A tyrosine on a helix of the ribosomal silencing factor RsfS is the landmark of this site, met by both CDR1 and CDR3 of the starting nanobody. All structures and binding outcomes here are computed, and none is measured.

Target sequence: MNKTAEKQALIDKIVEAIQDVKGEDIMIFDLSNIENSVAETFVICSGNSNTQVAALAGSVEKKVRNELHDRPWHVEGAENAMWVLVDYVSVVVHIFQKQVREYYDIEELWGDAVITRIENE

Starting nanobody: QVQLQESGGGLVQPGGSLRLSCAASGDISSFNRMGWYRQSPGKQRELVATIIPGGYTAHVYSVKGRFTISRENAKNAWYLQMNSLKPEDTGVYYCHASASPDDESWGQGTQVTVSS

In silico complex, binder last:
Amino acid sequence: MNKTAEKQALIDKIVEAIQDVKGEDIMIFDLSNIENSVAETFVICSGNSNTQVAALAGSVEKKVRNELHDRPWHVEGAENAMWVLVDYVSVVVHIFQKQVREYYDIEELWGDAVITRIENE
Amino acid sequence: QVQLQESGGGLVQPGGSLRLSCAASGDISSFNRMGWYRQSPGKQRELVATIIPGGYTAHVYSVKGRFTISRENAKNAWYLQMNSLKPEDTGVYYCHASASPDDESWGQGTQVTVSS
């Protein structure tokens, strides 16, 4: 499987894992058009509580490990679960509590990206 | 409680460079966001560049390719390297950090003036 197909399979599984746990406001940022970006893709979603944010992160890691045999390079923020980062290098997953996402307004920071919105469940 | 102090501002000619530094009085490892804002007289304070979890950075469009934010956790500090400075970059530059929506800190500001 070439690297583009591998990245897309990773994105697809991440989105599925988020939907399995009812993650909200799923957005995919294609950063490949941004010069000097170290990441190619962000996947962003929200949970309503620290418990749901932790469950979202766990769902992503489990599904990607079980189905794609891949593990994150780095995970940050899991202990307080206000903003969890799960970093697969080419794809970086950002999982927020909703009020934290609104405060930091992270999607505006990469407004130059090509953005795909996934329909809420 | 984290206290922030800027340094490195000054007067520079167009096309010149400056490096701003922000020193924090406490451990910045728990911050969800740290960055630089600027304010010209009569205008609102605006974001310039930021660092988020994972060490990823973002810069506003008007400074992309010219400014670079970086951090040095061992010194509790982050920096703004400003190259190819223009008169419109003139303003007071503030460092900012946030551990949570309810726990944020601002520096006092350092003046940057770009004038021939």
């Amino acid at each position: 499987m070439n690297k583009t197909a591998e990245k897309q399979a990773l994105i697809d599984k991440i989105v599925e894992a988020i939907q399995d746990v009812k993650g909200e406001d799923i957005m995919i940022f294609d950063l490949s058009n941004i010069e000097n970006s170290v990441a190619e893709t962000f996947v962003i979603c929200s949970g309503n509580s620290n418990t749901q944010v932790a469950a979202l992160a766990g769902s992503v890691e489990k599904k990607v490990r079980n189905e794609l045999h891949d593990r994150p390079w780095h995970v940050e923020g899991a202990e307080n679960a206000m903003w969890v980062l799960v970093d697969y290098v080419s794809v970086v997953v950002h999982i927020f509590q909703k009020q934290v996402r609104e405060y930091y307004d992270i999607e505006e920071l990469w407004g130059d990206a090509v953005i795909t919105r996934i329909e809420n469940e | 409680q984290v206290q922030l102090q800027e340094s490195g501002g000054g007067l520079v000619q167009p096309g010149g460079s400056l490096r701003l530094s922000c020193a924090a009085s406490g451990d910045i490892s728990s911050f969800n966001r740290m960055g630089w804002y600027r304010q010209s007289p009569g205008k609102q304070r605006e974001l310039v560049a930021t660092i988020i979890p994972g060490g990823y950075t973002a810069h506003v469009y008007s400074v992309k390719g010219r400014f670079t934010i970086s951090r040095e956790n061992a010194k509790n500090a982050w920096y703004l390297q400003m190259n190819s400075l223009k008169p419109e970059d003139t303003g007071v530059y503030y460092c900012h950090a946030s551990a949570s929506p309810d726990d944020e800190s601002w520096g006092q500001g350092t003046q940057v003036t770009v004038s021939s």

Numbering is sequential along each chain, with no antibody scheme. The tyrosine is target Y104. Nearby, the binder's CDR2 covers a hydrophobic surface that includes target W83, L109 and W110. Each design is compared with the parent sequence, the best so far.

The predicted binding call for T50->P is a large loss. Binder T50 rests against target L109 in the parent, and the variant has no reliable placement. Proline removes a backbone NH and may distort the start of CDR2.

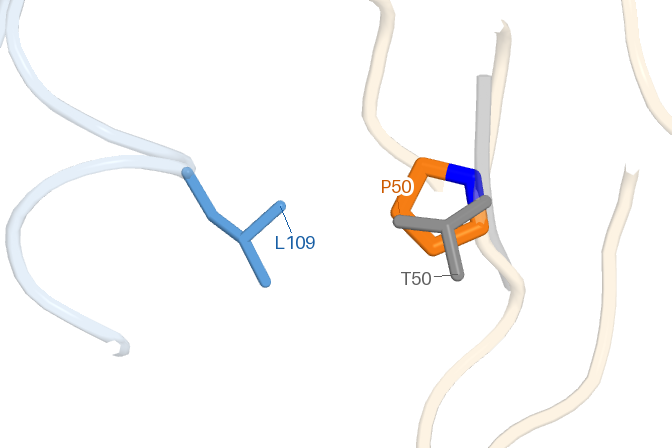
T50->P beside target L109, with the old side chain gray, the new one orange and the target blue. Dashes in these pictures mark polar contacts in a single prediction; the discussion ignores those that don't recur across predictions.

With I52->L/P101->L in the binder, predicted affinity falls sharply. Binder I52 originally meets target W83 and W110, while binder P101 meets target Y103. The new contacts are uncertain; either altered branching in CDR2 or a looser CDR3 could be responsible.

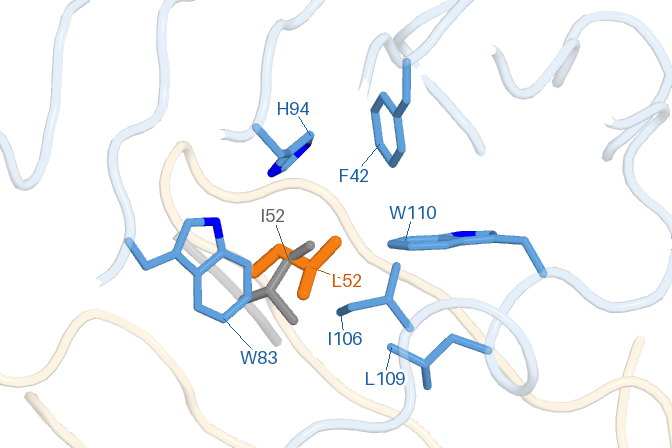
I52->L among target W83, I106, L109 and W110.

Per the model, I52->F/S100->K/P101->D probably impairs recognition. No dependable complex emerges. The design adds bulk by the target tryptophans and puts charges where binder S100 and P101 touched target M82 and Y103, and these effects cannot be separated.

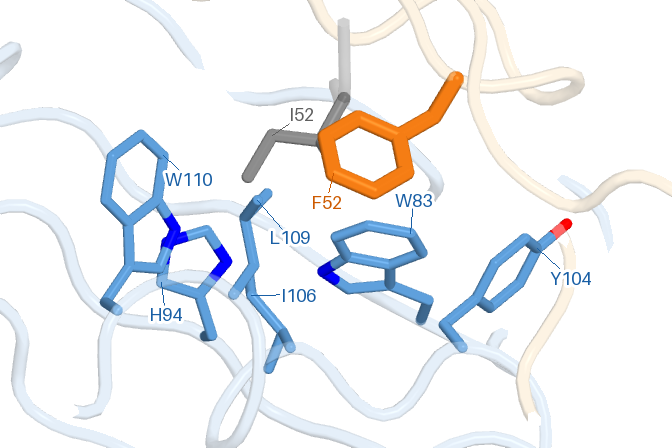
I52->F near target W83, Y104 and W110.

Computed against the parent sequence, N32->V/Y56->L/T57->M is strongly negative for binding. Binder N32 hydrogen-bonds to target Y104 in the parent, Y56 to target D87, and T57 only grazes target W110. The variant's pose is unresolved, but neither valine nor leucine can supply those side-chain bonds.

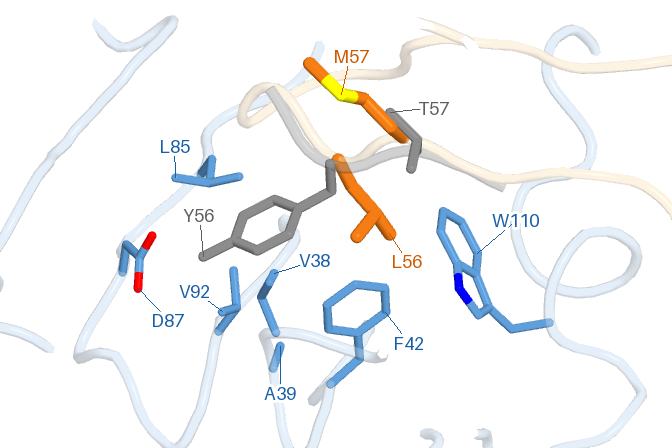
Y56->L/T57->M overlaid on the parent pose, with target L85, D87, V92 and W110.

For predicted binding, I52->L/P53->F/Y56->M is highly detrimental. It alters both CDR2 residues touching target W83, along with the ring lying against target V38, A39, L85 and V92. With no trustworthy pose, a poorer fit is only an inference, but keeping these positions hydrophobic appears insufficient.

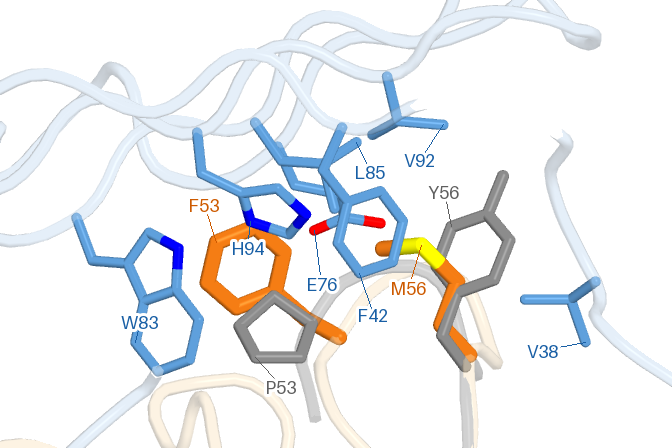
Y56->M/P53->F with target E76, W83, L85 and V92.

In the model, I52->K/A99->E seems very unfavorable to binding. Binder A99 only brushes target M82 and Y104, whereas I52 sits against the target tryptophans. The variant cannot be placed with confidence; burying a lysine charge is one plausible cost.

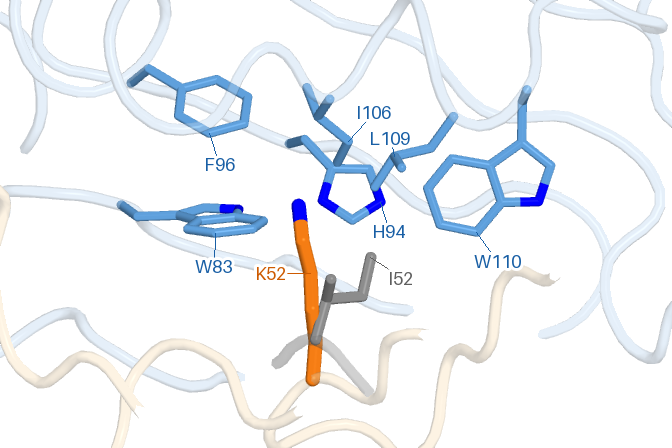
I52->K overlaid on the parent pose, with target W83, F96, I106 and W110.

The computed call for I52->R is a large loss. Again no credible pose appears, but this substitution isolates binder position 52. Target W83 and W110 seem to suit compact, nonpolar isoleucine, a reading consistent with the leucine, phenylalanine and lysine designs.

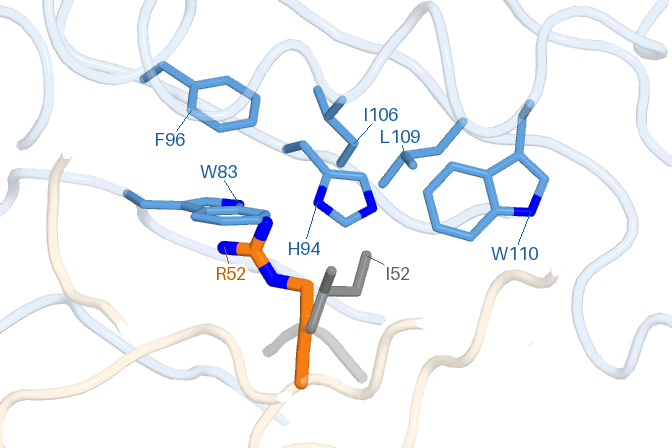
I52->R overlaid on the parent pose, with target W83, H94, I106 and W110.

When N32->F/S98->D goes into the binder, expected affinity drops steeply. Both original residues touch and hydrogen-bond to target Y104. A bulky ring and a carboxylate may fit poorly around it, although the variant's geometry is undetermined.

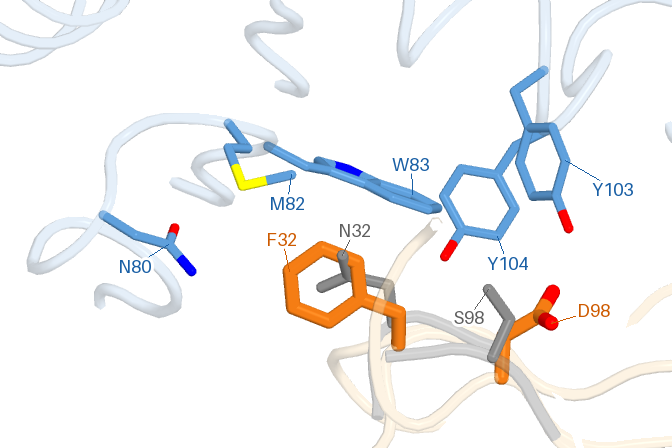
N32->F/S98->D around target M82, W83, Y103 and Y104.

Per the model, N32->V probably enhances recognition greatly. Valine gives up the hydrogen bond to target Y104 but stays against that ring and target W83. Elsewhere, binder S100 gains a backbone hydrogen bond to target Y104, binder P101 settles against the same tyrosine, and binder A58 reaches target L109. Binder Y56 loses contact with target L85.

A small nonpolar side chain may suit the two rings and let CDR3 seat better. This design becomes the parent sequence, and it suggests that the earlier loss with N32->V/Y56->L/T57->M involves the CDR2 substitutions.

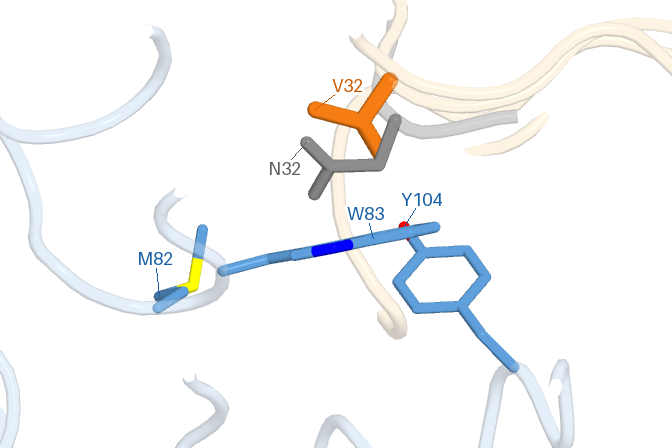
N32->V beside target M82, W83 and Y104.

Computed against this new parent, A99->P is strongly negative for binding. The CDR3 alanine hardly touches target M82 and Y104, and the variant has no reliable pose, so contacts do not explain the result.

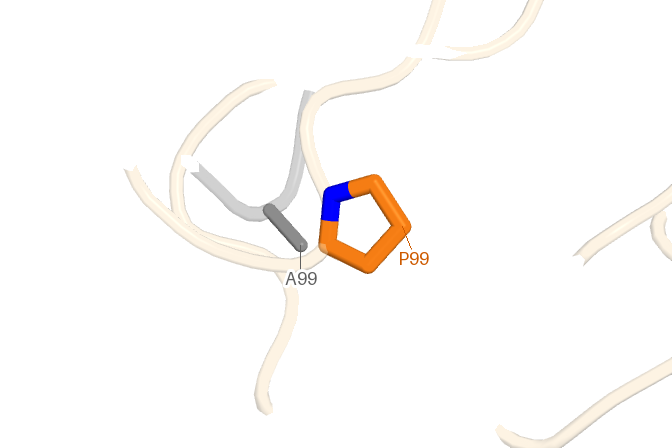
A99->P, with no target residue close enough to draw.

For modelled binding, P53->R/T57->A/A99->P is highly detrimental. Binder R53 keeps proline's contact with target W83, hydrogen-bonds to its backbone and reaches target E76 and L85. Binder A57 still skims target W110, while P99 has no steady partner.

Among other shifts, binder Y56 gains target W110 but loses packing against D87. The hydrogen bond from binder S98 to target Y104 disappears, and one from the binder P101 backbone appears. These mixed changes do not clearly account for the loss.

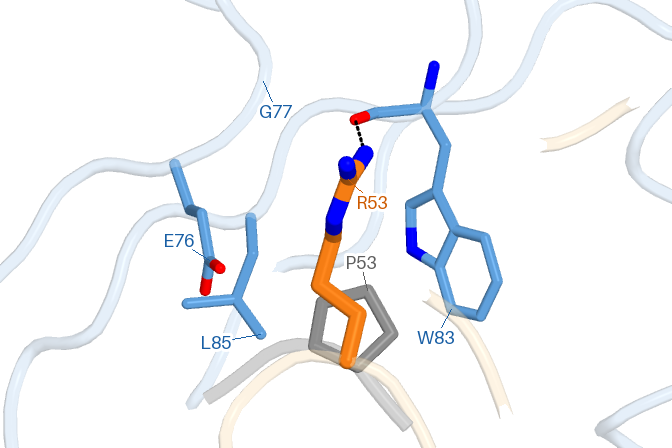
P53->R with target E76, G77, W83 and L85.

Placed in the parent sequence, V32->N/P53->R/A99->P seems favorable to predicted binding. Binder N32 recovers its hydrogen bond to target Y104, which P99 only grazes. Binder R53 forms a salt bridge with target E76 while lying along W83 and L85. Binder R33, I52 and Y56 gain contacts with target L109, I106 and W110, respectively. Lost are the binder G54 backbone bond to target E76, binder Y56 packing against target D87, and binder S100 contact with target M82.

All three substitutions are carried forward. This design differs from the preceding one only in having N32 and T57, so the effect of R53 and P99 appears to depend on context. The salt bridge may help, but no substitution earns sole credit.

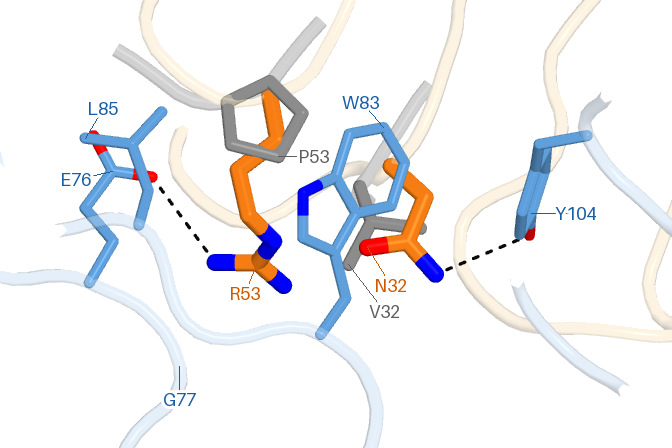
P53->R/V32->N with target E76, W83, L85 and Y104.

The predicted call for R33->D/S98->G/P101->I is a large loss. All three parent residues contact target Y104, with binder R33 and S98 also hydrogen-bonding to it. The variant has no settled pose, perhaps because so much of the tyrosine's surroundings changes at once.

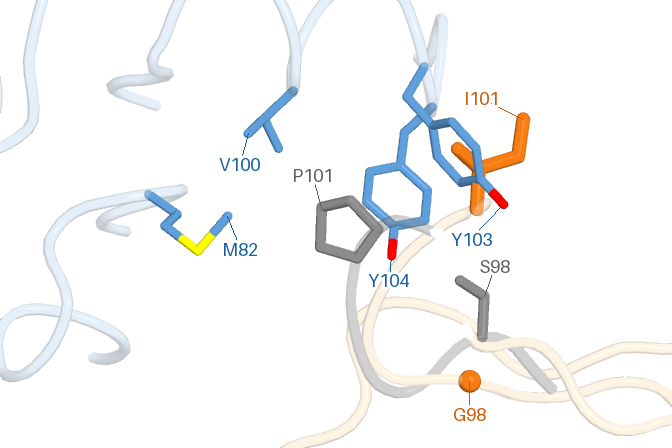
P101->I/S98->G overlaid on the parent pose, with target M82, V100, Y103 and Y104.

With Y56->P/S98->T in the binder, computed affinity falls sharply. Binder Y56 contacts target A39, F42, L85, V92 and W110 in the parent and hydrogen-bonds to D87. Proline offers neither that reach nor a hydroxyl, and threonine may crowd target Y104, but there is no dependable structure to distinguish these causes.

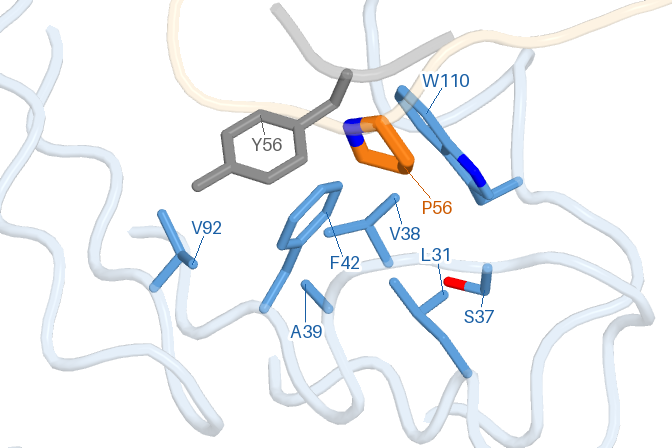
Y56->P overlaid on the parent pose, with target A39, F42, V92 and W110.

Per the model, Y56->M alone probably impairs recognition severely. Its contacts are unresolved. Methionine is hydrophobic but lacks the flat ring and the hydroxyl that reaches target D87. A need for one or both would also fit the leucine and proline designs.

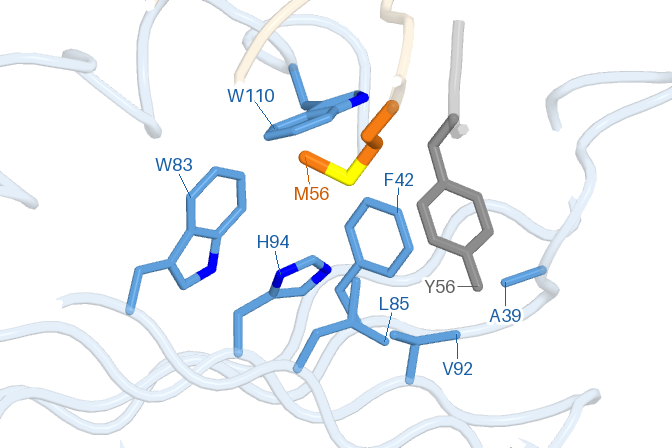
Y56->M among target F42, L85, V92 and W110.

Computed against the parent sequence, R33->W/S100->M is positive for binding. In CDR1, W33 loses arginine's hydrogen bond to the target Y104 backbone but still lies against target Y104 and L109. In CDR3, M100 keeps the backbone bond to target Y104 and adds contact with M82. Binder Y56 loses target A39. Better nonpolar coverage could explain the gain, though neither substitution is tested alone. Both are kept.

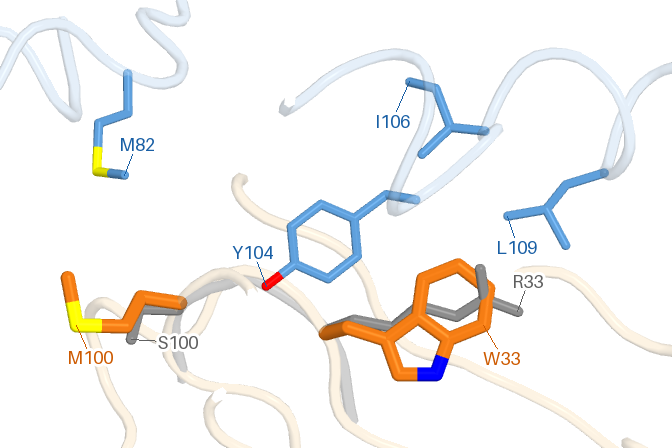
R33->W/S100->M with target M82, Y104, I106 and L109.

The best design overall carries R33->W/P53->R/A99->P/S100->M. It has a confidently modelled interface and is predicted to bind far better than the start.

Final sequence: QVQLQESGGGLVQPGGSLRLSCAASGDISSFNWMGWYRQSPGKQRELVATIIRGGYTAHVYSVKGRFTISRENAKNAWYLQMNSLKPEDTGVYYCHASPMPDDESWGQGTQVTVSS

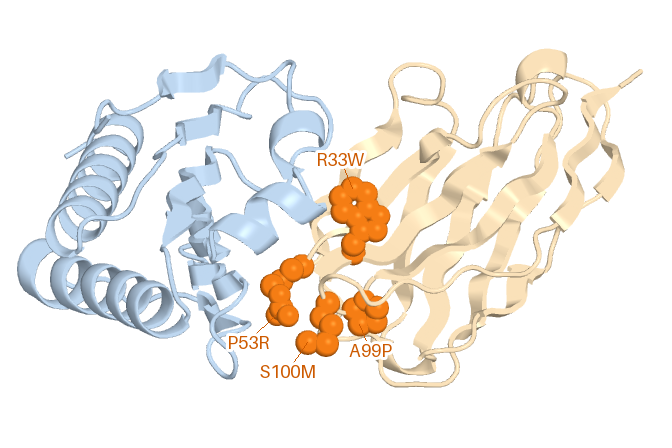
The final complex, with the target pale blue, the binder pale orange and side chains that differ from the start as orange spheres.

The predictions favor a binder that surrounds target Y104 and covers the neighboring hydrophobic surface. Around that tyrosine, they favor binder W33, a small hydrogen-bonding S98, M100 reaching target M82, and P101 against the target helix. Binder position 32 takes a compact asparagine or valine, depending on context. In CDR2, the clearest preferences are isoleucine at 52, against target W83, I106 and W110, and tyrosine at 56, which combines nonpolar contact with a bond to target D87. Positive charge fits where it has a partner: binder R53 with target E76, and framework K64 with target D112.

The predictions disfavor charge at binder position 52, loss of the tyrosine at 56 and proline at 50. Every design replacing binder S98 or P101 also fares worse, though always alongside other substitutions. Proline at binder position 99 is costly alone and is accommodated only in a particular combination.